Substitutions in a minibinder against a MarR-type protein

The target is an HTH marR-type domain-containing protein from Bacteroidales: MANNETAHELILQILKTRMTFRQTIQRVLKTNNVDMTFEMLQVMHRLWKKPGVSQQYLAEQTAKDKACLTNLINNLEKKGWVERREDPTDRRNKQIHLTEAGERLALRVKPLLHDIYDLIGDEMPSRQIVSCKNNLQKINSILDKL

The starting binder has 76 residues: QDYSGVDFDDEVVEKILDEVLKENGLNIDFSDISPEDVVDLYLIVAYDAEKNGASEENQRKVASFFAKLYRKLLNQ

Predicted complex (target, then binder):
């Protein structure tokens, strides 16, 4: 068994886990009558932490290209959860703010996310979770050198 | 599995995808699939197909199947 083949299979497993997590989040939101995709949640979660940020900041924090993020923000505006305002310090960049409805949405969504993380934490020992995280960080460091 | 004598079309690729999902215990709801999921599924199925002897032509048919799905999702 070649170590490079094992590394390739690990990378594929990371993709599989990402899909499972994304699908789990979407299913939980749908079951709880929150009409929000996982991609929308990625943006909203950043805004719940730090509202009034630029679209550029959001692109960086979510690792999304500019066109993808623009479409997501448009859809979030249509849902009534965010709004664009002019940035008083840089007129070329609009600030993305939460509406009252977008702020209230956190009260419905955050507990659902906590339940998912609690399930993982209840089933996996803390040492295993930490070890997995550290190994993934090491893989990121290796790949960043390329 | 041995794909070396098989001619891939969209139906065969769908069957390979279903088998790959089952073997990996993946519970994917295709009514809620994202374009990012489609890229991931392509990489997984392409690896399986190549590892099991799919010809270069069949590998291109796998790519074509997922490219069509990806474009369909972007247009929704």
């Amino acid at each position: 068994m070649a170590n490079n083949e094992t590394a390739h299979e690990l990378i594929l497993q990371i993709l599989k886990t990402r899909m499972t997590f994304r699908q789990t989040i979407q299913r939980v939101l749908k079951t709880n009558n929150v009409d929000m995709t996982f991609e929308m949640l990625q943006v909203m979660h950043r805004l719940w932490k730090k509202p009034g940020v630029s679209q550029q900041y959001l692109a960086e924090q979510t690792a999304k290209d500019k066109a993808c993020l623009t479409n997501l923000i448009n859809n979030l505006e249509k849902k009534g959860w965010v709004e664009r305002r002019e940035d008083p310090t840089d007129r070329r960049n609009k600030q993305i703010h939460l509406t009252e409805a977008g702020e209230r949405l956190a009260l419905r969504v955050k507990p659902l996310l906590h339940d998912i993380y609690d399930l993982i934490g209840d089933e996996m020992p803390s040492r295993q979770i930490v070890s997995c995280k550290n190994n993934l960080q090491k893989i990121n460091s290796i790949l960043d050198k390329l | 599995q041995d794909y070396s004598g098989v001619d891939f079309d969209d139906e065969v690729v769908e069957k390979i995808l279903d088998e790959v999902l089952k073997e990996n215990g993946l519970n994917i709801d295709f009514s809620d699939i994202s374009p990012e999921d489609v890229v991931d599924l392509y990489l997984i199925v392409a690896y399986d197909a190549e590892k099991n002897g799919a010809s270069e032509e069949n590998q291109r048919k796998v790519a074509s199947f997922f490219a069509k799905l990806y474009r369909k999702l972007l247009n929704q």

The site is mostly helical. Along the target, E5, H8 and E9 lead into a nonpolar stretch at L12, L15 and M19, flanked by K16, R18 and R22, with Q23, Q26 and T37 to E39 beyond. The binder meets it mainly with helix 2 and the preceding loop. All structures and outcomes here come from prediction, and real binding may differ. Each step alters the binder and is compared with the baseline, the best design so far.

1. L26W/S64R changes a loop leucine resting on target K16 and a helix 3 serine with no steady target contact. Computed binding is essentially unchanged, so the starting design stays. W26 reaches target M19 as well as K16, but binder D40 leaves M19, perhaps offsetting this. R64 stays clear of the interface.

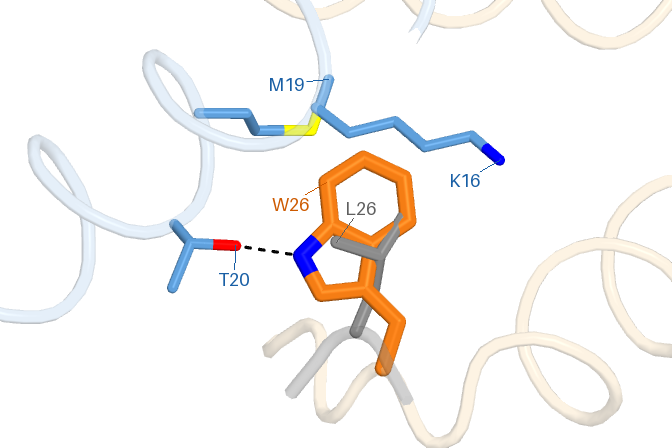
L26W beside target K16, M19 and T20, with the old side chain gray, the new one orange and target residues blue. Here and below, any dashes link polar atoms that lie close in one sampled model; only those that persist from model to model count as bonds in the text.

2. N27D/K51E replaces a loop asparagine that grazes target Q23 and R27, and a helix 2 lysine salt-bridged to target E5 and E9. The result is a predicted loss. The complex cannot be placed reliably, so the new contacts are unknown, though a glutamate facing two glutamates would be expected to repel them.

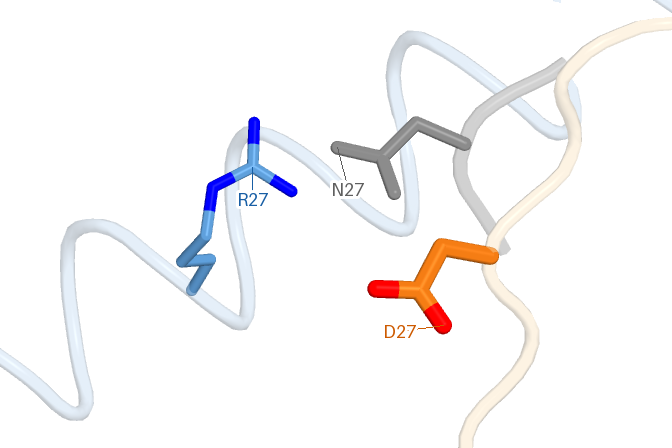
N27D with target R27.

3. E36V/L41V acts on helix 2, where E36 lies near the like-charged target E39 and L41 sits against target M19. There is no clear predicted change, and the baseline stands. V41 keeps the M19 contact, while V36 only brushes target R18. Removing the apparent repulsion brings no net benefit in this pair.

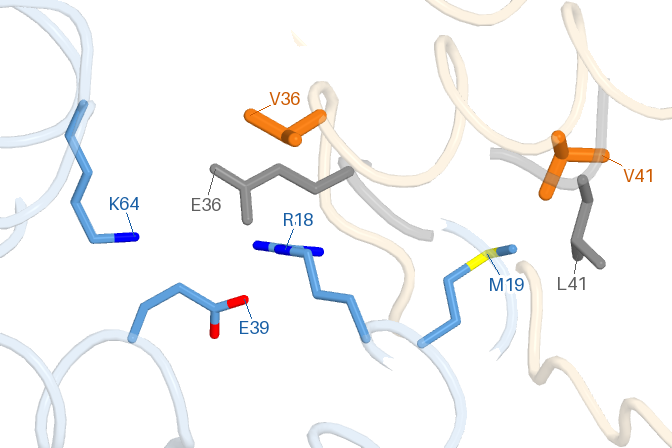
E36V/L41V with target R18, M19, E39 and K64.

4. I44L/Y47S alters two helix 2 residues: I44 lies on target K16, and Y47 covers target H8, E9 and L12 while hydrogen-bonding to E9. Computed binding goes down, and no dependable pose emerges. Serine is probably too small to replace the ring, although the leucine may contribute too.

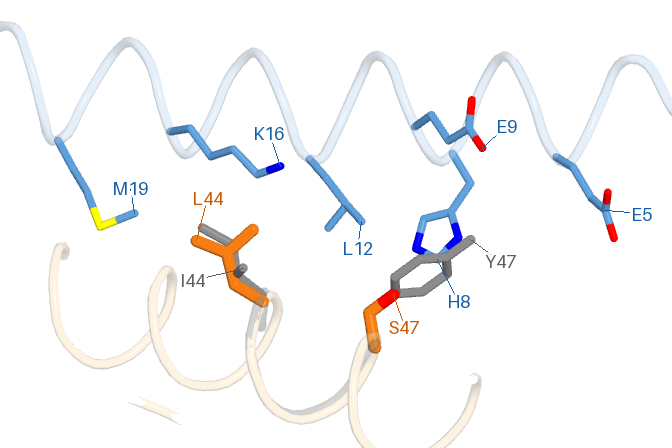
I44L/Y47S with target E5, H8, E9, L12, K16 and M19.

5. L26W/L74F again replaces the leucine on target K16, now together with a helix 3 leucine outside the interface. Computed binding goes up, and both substitutions enter the baseline. W26 spreads across target K16, M19 and Q23 and hydrogen-bonds to T20, while the backbone of binder N27 bonds to Q23. F74 makes no steady target contact. Since W26 brought no gain in step 1, F74 may help indirectly through the binder's fold, or R64 may have masked a benefit.

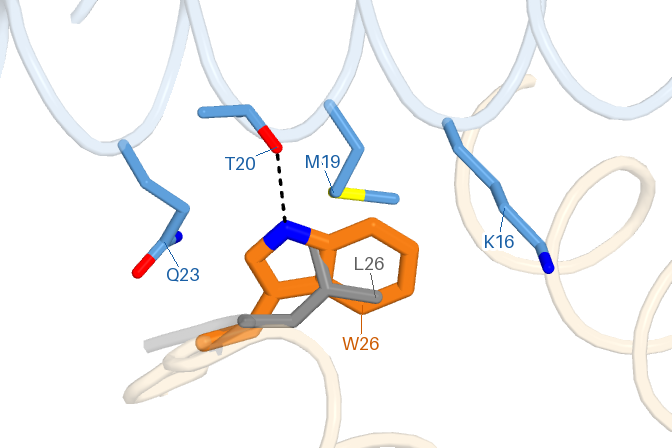
L26W with target K16, M19, T20 and Q23, the old binder overlaid on the new pose.

6. L43Y/I44F puts aromatic rings in place of the helix 2 side chains lying on target L15 and K16, respectively. A large predicted loss follows. F44 touches target L12 and K16, but Y43 gives up L15 and only skims L12. The rings may be too bulky for this closely fitted helix face.

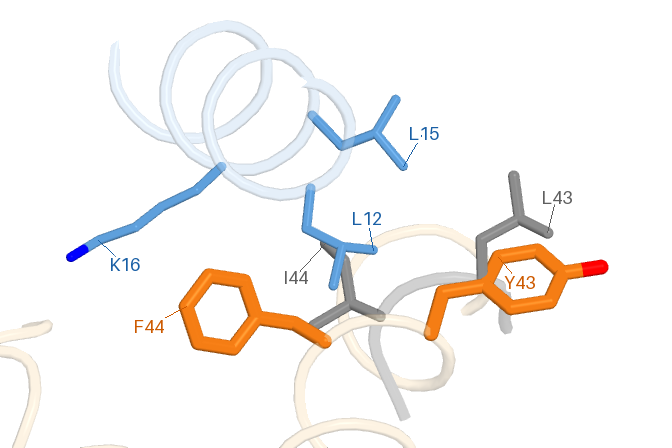
L43Y/I44F with target L12, L15 and K16.

7. W26F/I44E changes the tryptophan spanning target K16, M19, T20 and Q23, and the isoleucine on K16. Computed binding goes down sharply. F26 retains only K16 and M19, E44 hardly reaches target L12, and binder L43 comes off target L15. A carboxylate amid nonpolar packing is a plausible cause, though the smaller ring may add to it.

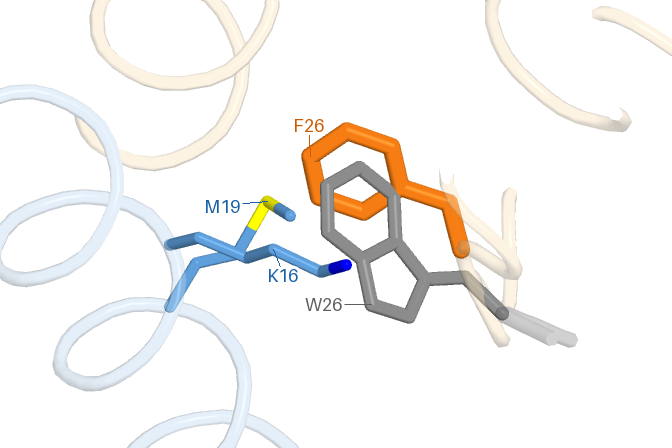
W26F with target K16 and M19, the old binder overlaid on the new pose.

8. W26L/Y47H returns that tryptophan to leucine and replaces the tyrosine on target H8, E9 and L12. This gives a predicted loss. L26 makes only glancing contacts, and H47 keeps H8 and L12 but loses E9, probably because it lacks the reach of the tyrosine hydroxyl. Either substitution could be responsible.

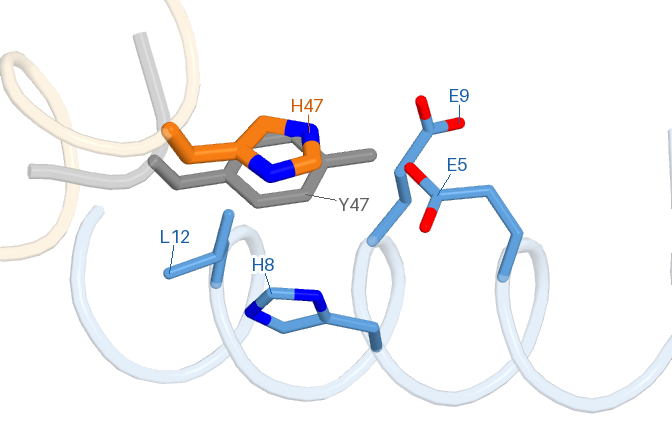
Y47H with target E5, H8, E9 and L12.

9. N27V/I44E replaces the asparagine whose backbone bonds to target Q23 and the isoleucine on target K16. Computed binding goes down. V27 has no lasting target contact, and binder W26 loses its hold on target T20 and Q23. E44 does form a salt bridge with K16 this time, but that apparently cannot compensate for the loosened loop and the lost nonpolar side chain.

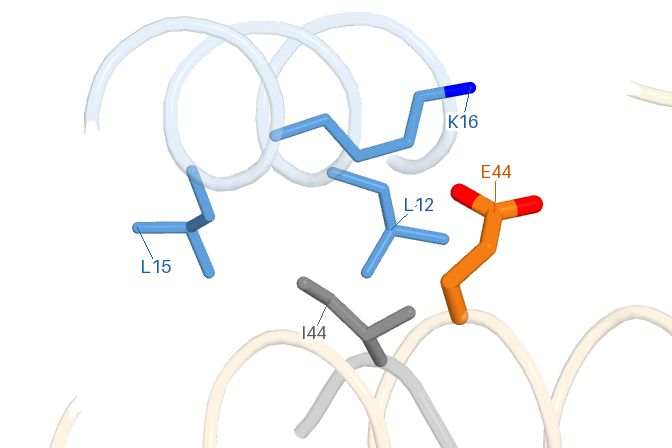
I44E with target L12, L15 and K16.

10. L43V/Y47N shortens the leucine on target L15 and the tyrosine on target H8, E9 and L12. The pair produces a predicted loss. V43 still meets L15, whereas N47 keeps only L12, which points to the missing tyrosine as the likelier cause.

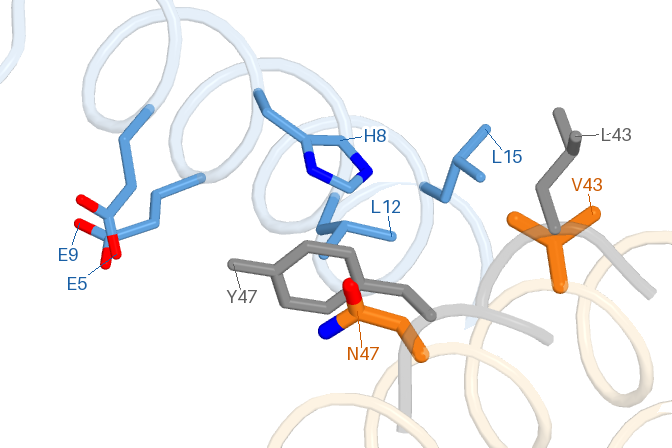
L43V/Y47N with target E5, H8, E9, L12 and L15.

11. W26R/L43K puts positive charges in place of the tryptophan over target K16, M19, T20 and Q23 and the leucine on target L15. The predicted loss is large. R26 leaves its patch and ends up against target R27, a like charge, while K43 scarcely meets L12 or L15. Both probably suit this nonpolar, arginine-bordered surface poorly.

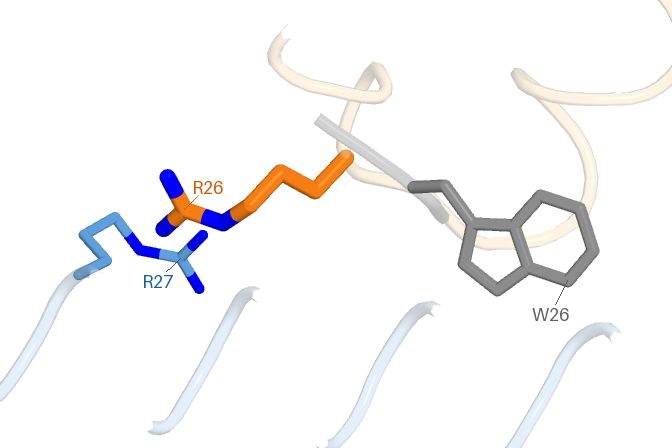
W26R with target R27, the old binder overlaid on the new pose.

12. N24Q/D40Y changes a helix 1 asparagine lightly touching target K16 and T20, and a helix 2 aspartate that rests on target L15 and salt-bridges to R18. Computed binding holds about level, and neither substitution is kept. Q24 hydrogen-bonds to K16, and Y40 lies across L15, R18 and M19. Binder W26 and N27 let go of target Q23, however, so the changes may cancel.

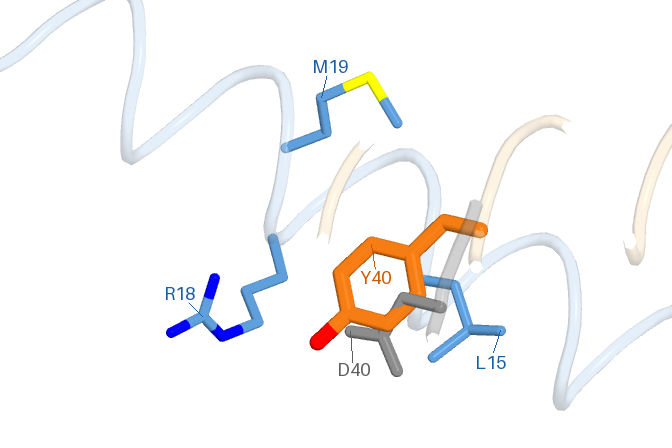
D40Y with target L15, R18 and M19.

13. N27Y/D40S replaces the asparagine bonded through its backbone to target Q23, and the same aspartate on target L15 and R18. A predicted gain makes this the new baseline. Y27 preserves the backbone bond, S40 stays on L15 without the salt bridge, and binder D32 adds a salt bridge to target R22 and a backbone hydrogen bond to Q26. A small neutral residue may sit more easily beside L15, but its effect cannot be separated from that of Y27.

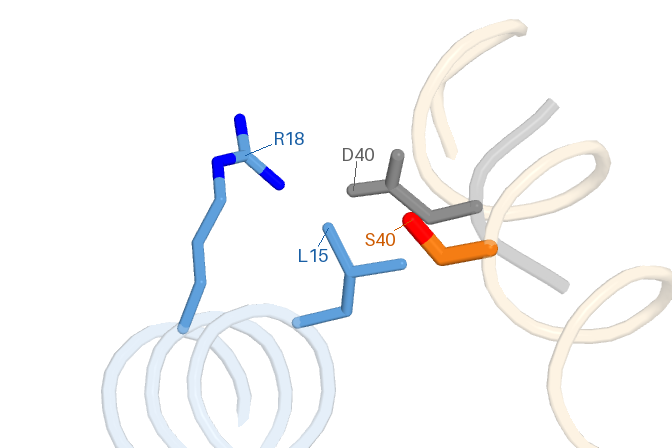
D40S with target L15 and R18.

14. D32Y/Y47K changes the loop aspartate that engages target R22, Q26, T37 and the F38 backbone, along with the tyrosine on target H8, E9 and L12. Computed binding goes down. Y32 keeps only T37, and K47 touches H8 and L12 without pairing with E9. The likely cost is the loss of polar anchors at both ends of the interface.

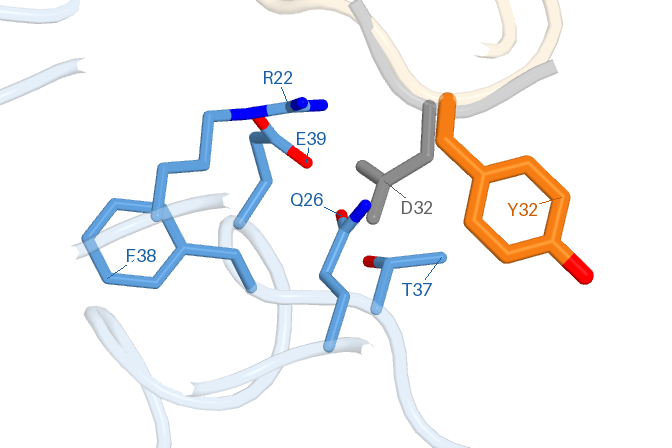
D32Y with target R22, Q26, T37, F38 and E39.

15. W26L/S34G swaps the tryptophan on target K16, M19, T20 and Q23 for leucine, and removes a loop serine side chain that grazes target R22 and E39. Computed binding goes up, and both are carried forward. L26 settles on M19 and T20, binder N24 moves onto K16, and the backbone of binder G25 bonds to Q23. G34 itself makes little contact, but its flexibility may let the loop seat better. Tryptophan is evidently not required here, which shifts suspicion in step 8 toward Y47H.

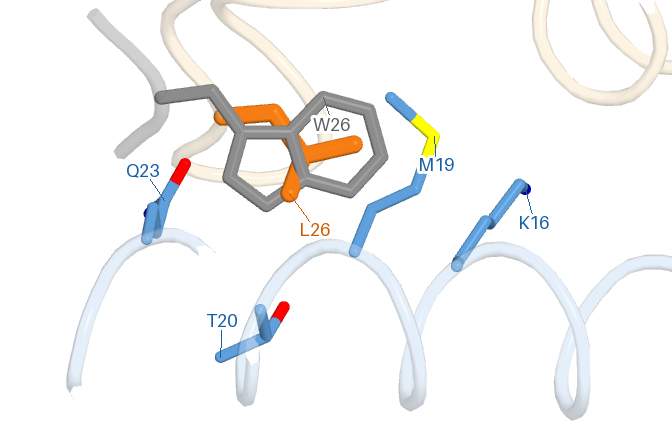
W26L with target K16, M19, T20 and Q23.

16. E23K/D32N reverses a helix 1 charge with no steady target contact and neutralizes the aspartate held among target R22, Q26, T37 and F38. The outcome is a predicted loss. K23 stays off the target, and N32 keeps only the backbone hydrogen bonds to R22 and Q26. Because asparagine is so close in shape, the carboxylate probably matters, though an indirect effect of K23 remains possible.

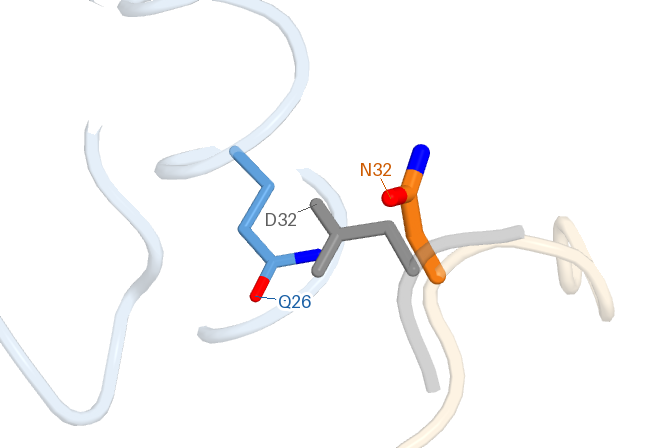
D32N with target Q26, the old binder overlaid on the new pose.

17. G25W/Y27S changes two loop residues whose backbones bond to target Q23, against which the tyrosine also rests. Computed binding goes down steeply. W25 finds no stable contact, S27 only skims Q23, and binder L26 and D32 lose some of their contacts too. The loop may need a backbone shape that glycine allows, the tyrosine's packing, or both.

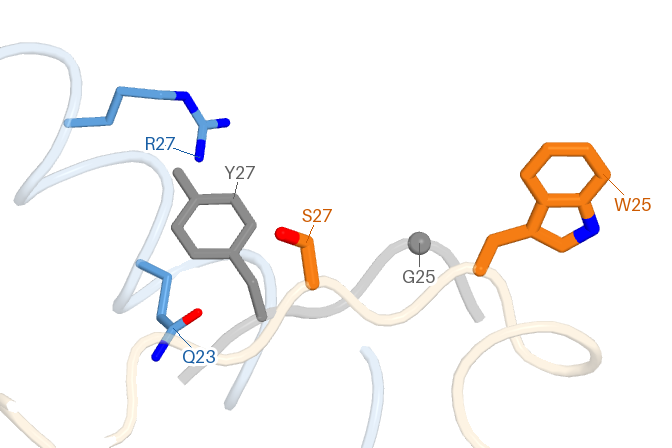
G25W/Y27S with target Q23 and R27.

The best design comes from step 15. It carries N27Y/S34G/D40S/L74F, with position 26 back at leucine, and shows a large predicted gain over the start and a confidently modelled interface: QDYSGVDFDDEVVEKILDEVLKENGLYIDFSDIGPEDVVSLYLIVAYDAEKNGASEENQRKVASFFAKLYRKLFNQ

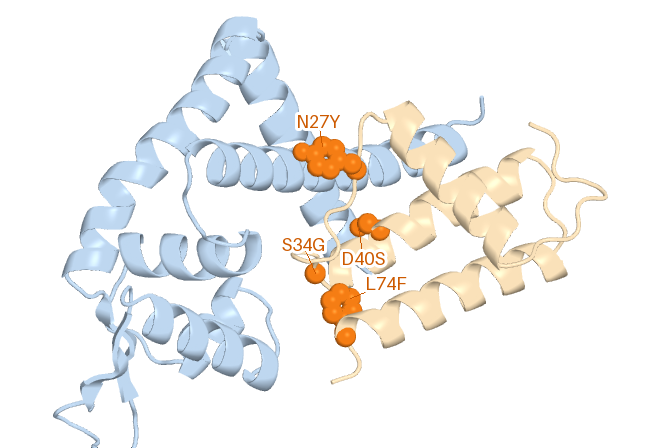
The final complex, target pale blue and binder pale orange, with side chains that differ from the start as orange spheres.

Substitutions came in pairs, so single-position preferences are inferences. On helix 2, the predictions favor tyrosine at 47 over target H8, E9 and L12, a positive charge at 51 near target E9, and medium aliphatic side chains at 41, 43 and 44 against target M19, L15 and K16. Every design altering 43, 44 or 47 shows a predicted loss. Position 40 can be small and neutral, with binder E36 and D37 pairing with target R18 in the final model.

In the loop, the predictions favor glycine at 25 and tyrosine at 27 for target Q23, leucine or tryptophan at 26 over target M19, and aspartate at 32 for target R22, Q26 and the F38 backbone. G34 and F74 accompany gains with little or no direct contact. The changes to avoid are charges at 26, 43 or 44, rings at 43 and 44 together, an acid at 51, bulk at 25, and removal of Y47 or D32.